Scientist: What is the target, and where is the binder meant to sit?

Colleague: It is a HicA family toxin from a type II toxin-antitoxin system in Synergistota. The site spans strands, neighbouring loops and a helical stretch.

Scientist: The target sequence is: MKYTYPDRAEGDTINKKEIVKILKKAGWIETDLGNGSHIVFIHPVTKGRTVVPSNKGKDIPKGTLAAIRRQTGIDEIR

The starting nanobody is: QVQLQESGGGLVQAGGSLRLSCTTSGLTSSIVGFSWFRQAPGEEREFVGAIEWSGVFTDYADSVKGRFTISRDNAKNTFYLQMNSLKTEDTAVYYCAADRFFGSTNVEEYKYWGQGTQVTVSS

In silico complex, binder last:
């Protein structure tokens, strides 16, 4: 297996590495449109787009996670 | 040093159109998203829509999809909210906001805000 989701303590939110893994598994492609502050993903079939912020070692805010869920339809991004 | 200022608000008849502007200064490369919020009297501030730094990707609240369009003019450091088919329930103070993310509906996650501009839609 190339990767597994890490176990999370109760109340912990998903981190950037976990989001990137989920997006890639669901067919989302990382683009070079972002910079050091964010990563831009596109889905090549649906043409959907989302932006994952680069939070160096910090949790992504819950409202931002909800935005990514809305943009991708992936409920697992929590 | 990051500053945002809305303009373009006013009185408009239902069914009409209005374009708001958010002029920005002092932006850093860490600012990657701009959002529009609105607040009607006695209500909490609610998300309207957002545009990311490149100007290509937008996101909208369901209540405004198909009627409102957000765009960006990088040369002028300005973001716009084009409001078409306006309804009386669109009456509110409109705020632009910015931070290191794109599309959050959570008001408290935004560090930078404009002062607001009033939009009044009459029947």
């Amino acid at each position: 297996m190339k990767y597994t989701y890490p176990d999370r303590a109760e109340g912990d939110t998903i981190n950037k590495k976990e989001i990137v893994k989920i997006l890639k598994k669901a067919g989302w492609i990382e683009t070079d449109l972002g910079n050091g502050s964010h990563i831009v993903f596109i889905h090549p079939v649906t043409k959907g787009r989302t932006v994952v912020p680069s939070n160096k070692g910090k949790d992504i805010p819950k409202g931002t996670l909800a935005a990514i869920r809305r943009q991708t339809g992936i409920d697992e991004i929590r | 040093q990051v500053q945002l200022q809305e303009s373009g608000g006013g009185l408009v008849q239902a069914g009409g159109s209005l374009r708001l502007s958010c002029t920005t200064s002092g932006l850093t490369s860490s600012i990657v998203g701009f959002s529009w919020f609105r607040q009607a009297p006695g209500e909490e501030r609610e998300f309207v829509g957002a545009i990311e730094w490149s100007g290509v990707f937008t996101d909208y609240a369901d209540s405004v999809k198909g009627r409102f369009t957000i765009s960006r003019d990088n040369a002028k450091n300005t973001f716009y909210l084009q409001m078409n088919s306006l309804k009386t329930e669109d009456t509110a103070v409109y705020y632009c906001a910015a931070d290191r993310f794109f599309g959050s509906t959570n008001v408290e996650e935004y560090k930078y805000w404009g002062q607001g501009t009033q939009v009044t839609v009459s029947s």

Colleague: Numbering runs sequentially along each chain, without an antibody scheme. All structures and outcomes here are predicted by a model, and real binding may differ.

Scientist: The first step is Glu52Asp, in the nanobody's CDR2. What happens?

Colleague: The modelled interaction gets weaker. Glu52 rests against the target's Val51, whereas the variant cannot be placed reliably. Aspartate keeps the charge but is a carbon shorter, so reach may matter.

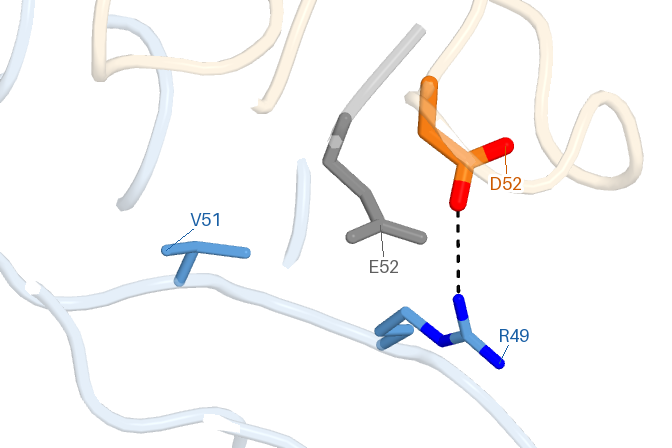
Glu52Asp near target Arg49 and Val51, with the old side chain gray, the new one orange and target residues blue. Here and below, any dashes link polar atoms that lie close in one sampled model; a bond that most other predictions lack is treated as absent in the text.

Scientist: What about Phe57Val in CDR2 together with Gly103Ala in CDR3?

Colleague: The predicted interaction becomes much stronger, making this the running best. Val57 keeps the ring's contacts with target Val40 and Arg49 and adds Val51, perhaps because a compact side chain nestles closer to the strands. Ala103 retains the backbone hydrogen bond to target Arg70. The binder's Val56 also gains contact with Arg49, and its Phe101 with Pro53. This step alone cannot divide the credit.

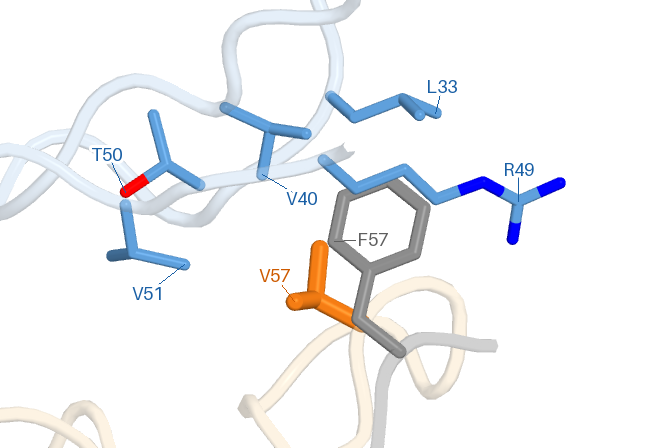
Phe57Val with target Leu33, Val40, Arg49, Thr50 and Val51.

Scientist: Carrying both forward, how does Glu52Pro fare?

Colleague: It greatly weakens the modelled interaction. In the running best, Glu52 hydrogen-bonds to target His38 as well as touching Val51. The variant has no dependable placement, but proline lacks the carboxylate for that bond and constrains the backbone.

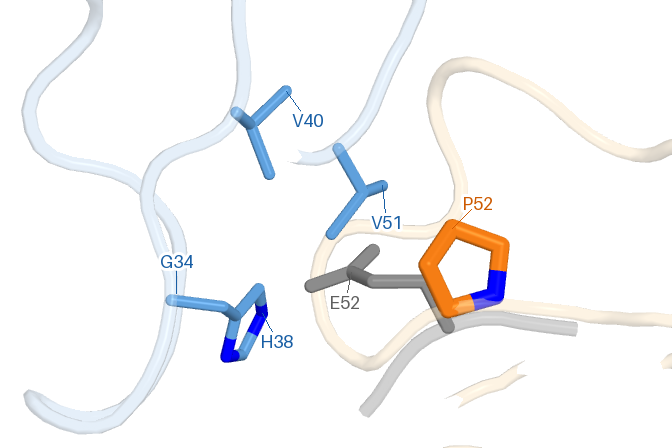
Glu52Pro overlaid on the earlier pose, near target Gly34, His38, Val40 and Val51.

Scientist: And Ser29Tyr with Val32Thr, both in CDR1?

Colleague: The predicted interaction is far weaker, with no trustworthy pose. Ser29 makes backbone hydrogen bonds to target Asn35 and Ser37, and Val32 lies against Ser37 and His38. Added bulk at 29 or polarity at 32 could be responsible.

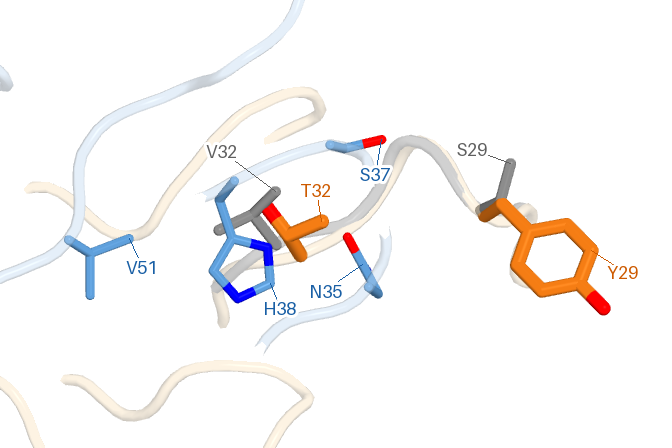
Ser29Tyr and Val32Thr overlaid on the earlier pose, near target Asn35, Ser37, His38 and Val51.

Scientist: Suppose we combine Val32Lys with Asn106Gln in CDR3?

Colleague: The modelled interaction weakens sharply. Lys32 still meets target His38 but loses Ser37, and the binder's Ser29 loses its hydrogen bond to Ser37. Gln106 only grazes target Gly63, as asparagine does. A long, charged lysine may unsettle CDR1, though its effect is not isolated.

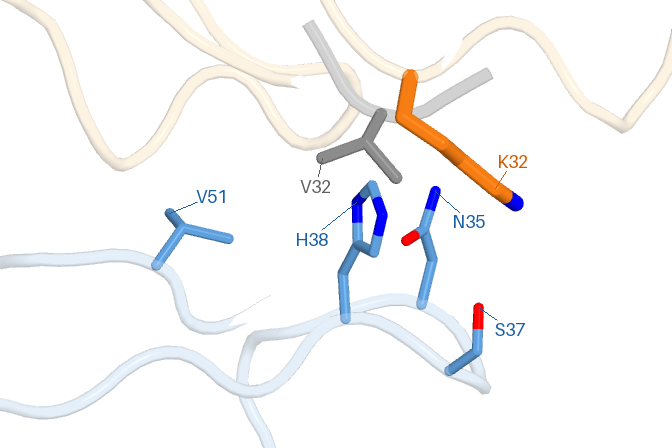
Val32Lys with target Asn35, Ser37, His38 and Val51.

Scientist: What does Asn106Asp do alone?

Colleague: It leaves the predicted interaction essentially unchanged, so the running best stands. Aspartate brushes target Lys62 as well as Gly63, but seems too peripheral for its charge to help.

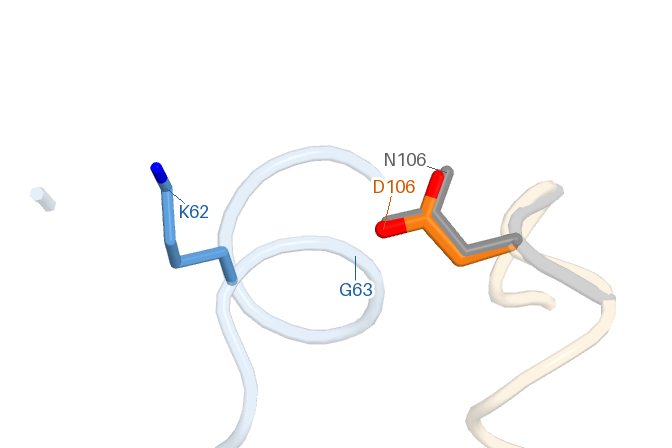
Asn106Asp with target Lys62 and Gly63.

Scientist: How about Val56Pro, in CDR2?

Colleague: The modelled interaction gets much weaker, and the pose becomes uncertain. Val56 touches target Leu33 and Arg49 and forms a backbone hydrogen bond to Arg49. Proline has no amide hydrogen and restricts the loop's shape, either of which could disrupt that arrangement.

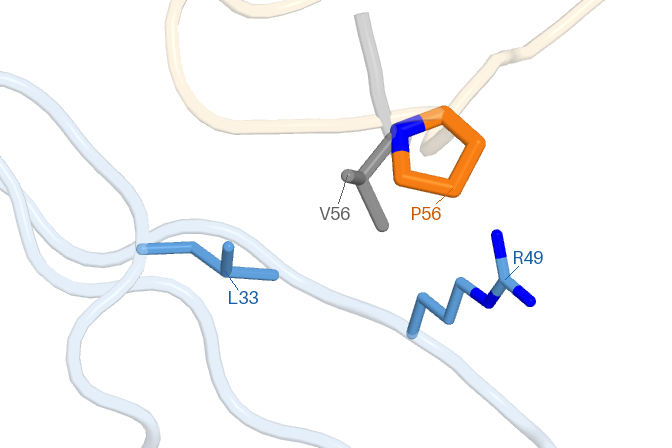
Val56Pro overlaid on the earlier pose, near target Leu33 and Arg49.

Scientist: What comes of Ala103Tyr?

Colleague: A far weaker predicted interaction. In place of alanine's backbone bond to target Arg70, tyrosine makes a backbone bond to Thr64, touches Ala67 and hydrogen-bonds to Arg70. But the pose shifts, separating the binder's Val57 from Val40, Phe101 from Pro53, and Glu109 from Gly63. The ring apparently finds room at the expense of contacts elsewhere.

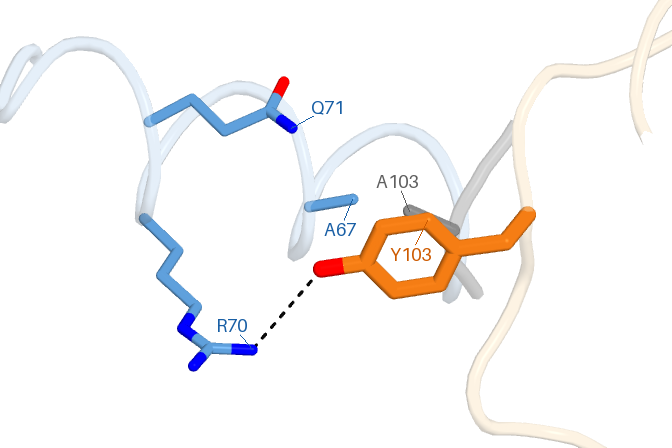
Ala103Tyr with target Ala67, Arg70 and Gln71.

Scientist: And Val32Ile paired with Phe102Leu in CDR3?

Colleague: Together they weaken the modelled interaction greatly, leaving no reliable placement. Val32 normally meets target Ser37 and His38, and Phe102 meets Val51 and Gln71. Both replacements stay hydrophobic, so shape probably matters at one position or both.

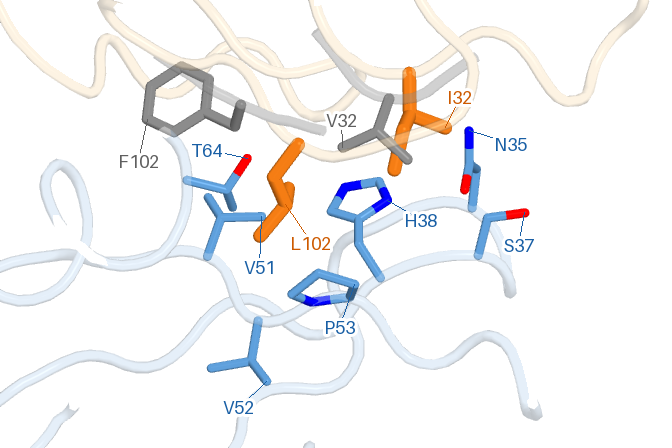
Phe102Leu and Val32Ile overlaid on the earlier pose, near target Asn35, Ser37, His38, Val51, Pro53 and Thr64.

Scientist: What about Phe102His by itself?

Colleague: Here too the predicted interaction is much weaker, and the model cannot settle on a pose. Histidine keeps a ring, but a smaller, more polar one, which probably suits the target's nonpolar Val51 less well.

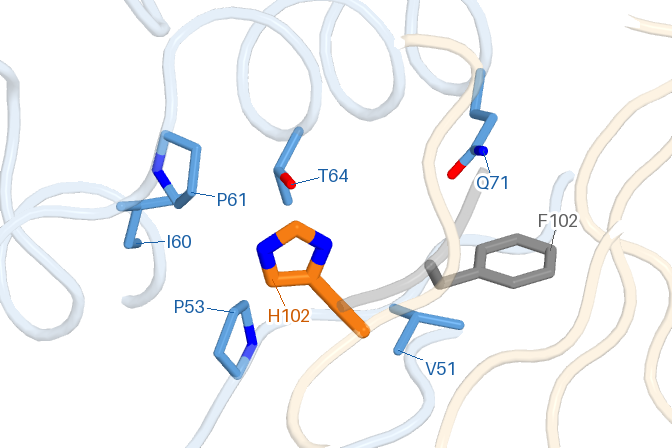
Phe102His overlaid on the earlier pose, near target Val51, Pro53, Ile60, Pro61, Thr64 and Gln71.

Scientist: Further along CDR3, how does Ser104Lys do?

Colleague: The modelled interaction turns far weaker, without a credible pose. Ser104 lies against target Gly63 in the helix. Lysine may be too long for that close approach, and it brings positive charge near the target's Lys62.

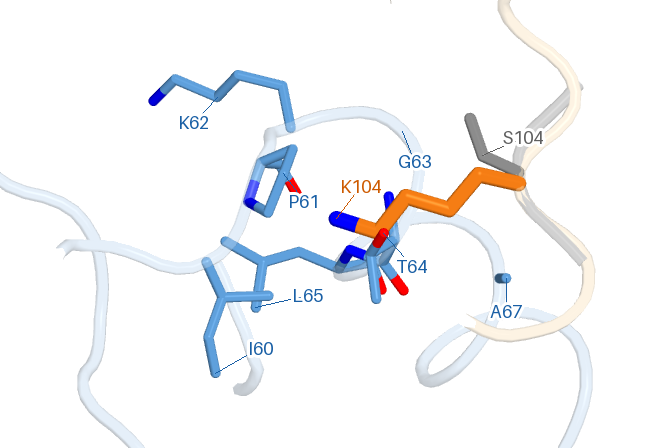
Ser104Lys overlaid on the earlier pose, near target Pro61, Lys62, Gly63, Thr64 and Ala67.

Scientist: And Phe101His, in the same loop?

Colleague: It makes the predicted interaction much weaker. Both rings touch target Pro53, Pro61 and Thr64, so the contacts do not explain the loss. Possibly this largely nonpolar patch prefers a ring without polar atoms.

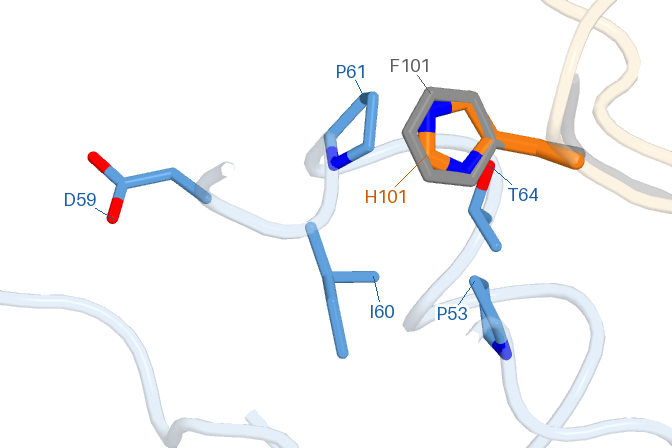
Phe101His with target Pro53, Asp59, Ile60, Pro61 and Thr64.

Scientist: What if we make Ser29Tyr and Phe101Tyr together?

Colleague: The modelled interaction again weakens considerably. Tyr29 keeps the backbone bond to target Ser37 but loses the one to Asn35, while Tyr101 retains phenylalanine's partners. The lost bond or the added hydroxyl at 101 might matter, but this pair cannot distinguish them.

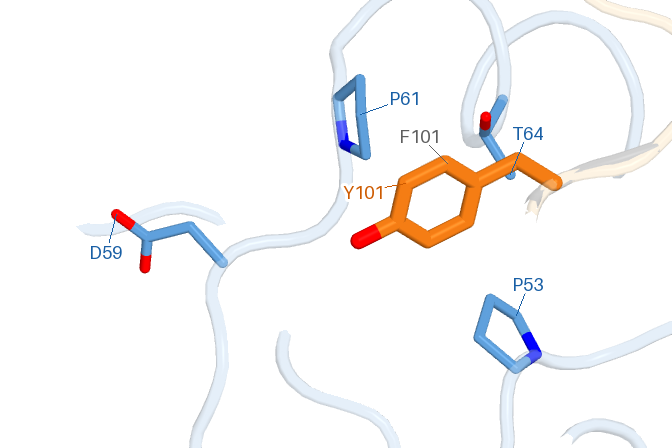
Phe101Tyr with target Pro53, Asp59, Pro61 and Thr64.

Scientist: Back in CDR2, what does Val57Gln do?

Colleague: The predicted interaction gets far weaker. Glutamine keeps target Arg49 and Val51 and adds a hydrogen bond to Arg49's backbone, but gives up Val40. The binder's Val32 also loses Ser37, and its Arg100 comes near the like-charged target Lys58. The new bond seems a poor exchange for valine's nonpolar fit.

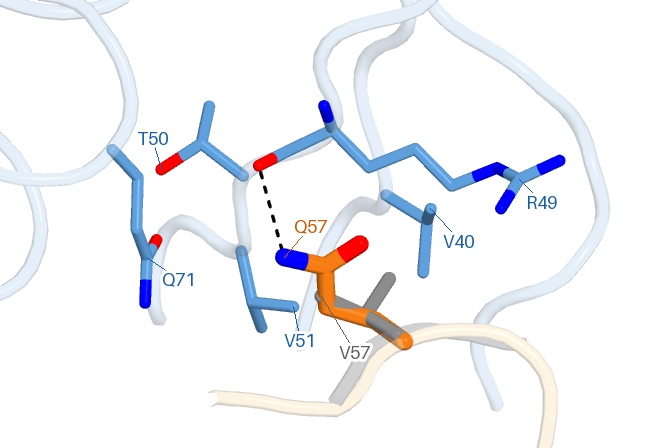
Val57Gln with target Val40, Arg49, Thr50, Val51 and Gln71.

Scientist: How do Val32Leu and Val56Ile fare together?

Colleague: They leave the modelled interaction much weaker. Leu32 keeps target Ser37 and His38, and Ile56 keeps Leu33 and Arg49, backbone bond included. The binder's Phe101 gains Asn55, but its Ser29 loses the bond to Ser37. Extra bulk may nudge the loops, though these modest contact changes hardly explain so large a drop.

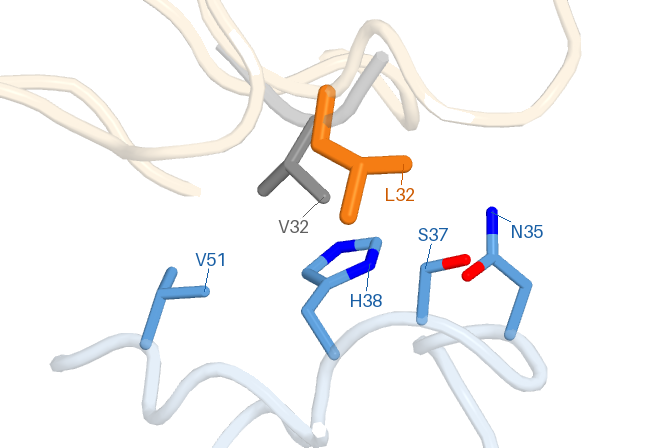
Val32Leu with target Asn35, Ser37, His38 and Val51.

Scientist: And Phe101Leu with Ala103Arg?

Colleague: The predicted interaction is greatly weakened, and the placement is unreliable. Leucine removes the ring lying against target Pro53, Pro61 and Thr64, while arginine puts bulk and positive charge beside target Arg70. Either could be costly.

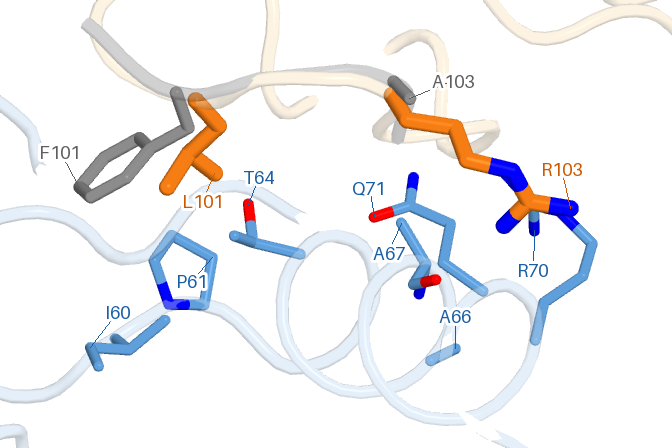
Phe101Leu and Ala103Arg overlaid on the earlier pose, near target Pro61, Thr64, Ala67, Arg70 and Gln71.

Scientist: What happens with Ala103Gly?

Colleague: The modelled interaction gets stronger, and this becomes the running best. The backbone bond to target Arg70 remains, while the binder's Val32 loses Ser37, Phe102 loses Gln71, and Glu109 stops nestling against Gly63. Those changes do not explain the gain; glycine may simply let the loop sit more comfortably beside the helix. Since this restores the starting residue, the earlier improvement belongs to Phe57Val.

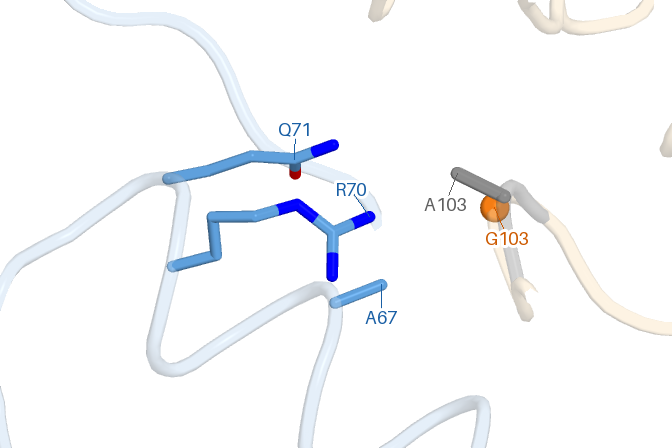
Ala103Gly with target Ala67, Arg70 and Gln71.

Scientist: With that glycine kept, how does Glu52Met fare?

Colleague: The predicted interaction becomes far weaker. Methionine touches target His38 and Val40 but loses the His38 hydrogen bond and the Val51 contact. The binder's Ser29 loses both backbone bonds and its Trp53 leaves Gly34, despite gains along the helix. Considering aspartate and proline too, the position seems to need both glutamate's reach and its carboxylate.

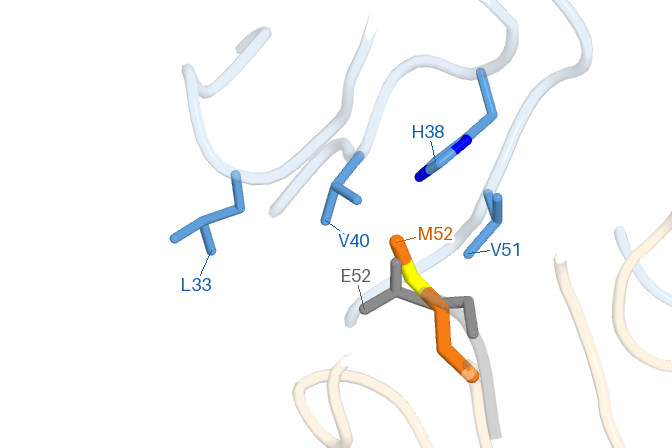
Glu52Met with target Leu33, His38, Val40 and Val51.

Scientist: And Val57Glu?

Colleague: It weakens the modelled interaction severely, with no dependable pose. Although target Arg49 offers an opposite charge, a carboxylate is probably unwelcome against Val40 and Val51.

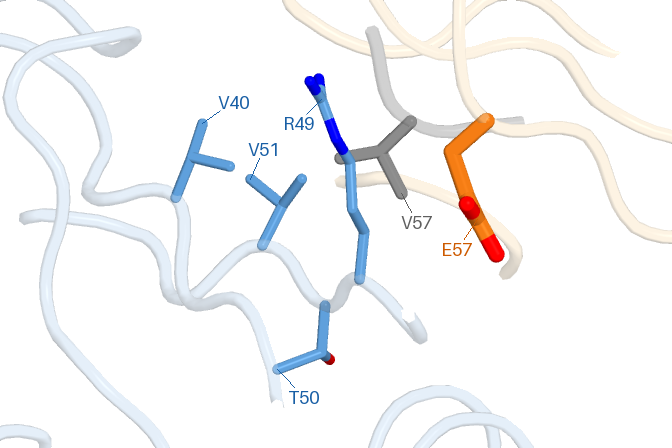
Val57Glu overlaid on the earlier pose, near target Val40, Arg49, Thr50 and Val51.

Scientist: Which design is best overall?

Colleague: The one carrying only Phe57Val. Its modelled interaction is much stronger than the starting design's, and its interface is predicted with confidence. Its sequence is: QVQLQESGGGLVQAGGSLRLSCTTSGLTSSIVGFSWFRQAPGEEREFVGAIEWSGVVTDYADSVKGRFTISRDNAKNTFYLQMNSLKTEDTAVYYCAADRFFGSTNVEEYKYWGQGTQVTVSS

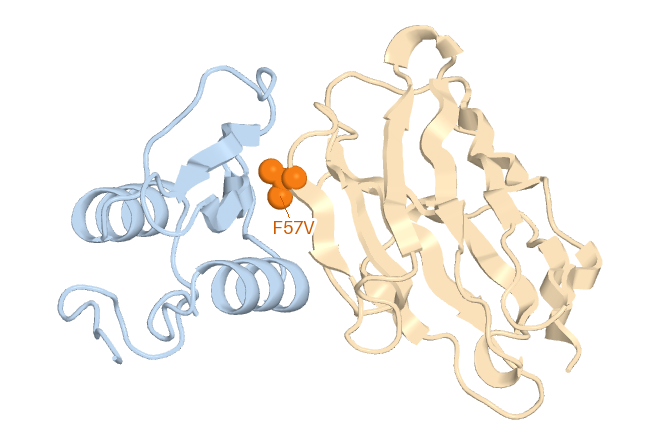
The final complex, with the target pale blue, the binder pale orange and the changed side chain as orange spheres.

Scientist: So what does this target want from a binder?

Colleague: On the strands, the predictions favor a compact, nonpolar valine at binder position 57, against target Val40, Arg49 and Val51. They favor glutamate at 52, bonding to His38, and a backbone at 56 able to bond to Arg49. Phenylalanine is preferred at 101, against Pro53, Pro61 and Thr64, and at 102, against Val51.

Beside the helix, they favor small residues: glycine at 103 and serine at 104. The binder's Asp59 forms a salt bridge with target Arg70, and its Glu109 bonds to the backbone of Gly63, though neither is varied. Ser29 and Val32 look worth keeping, but are only ever changed in paired substitutions. Position 106 tolerates aspartate.

The predictions argue against proline at 52 or 56, polar replacements at 57, 101 or 102, and bulk at 103 or 104, even when a larger side chain offers new contacts.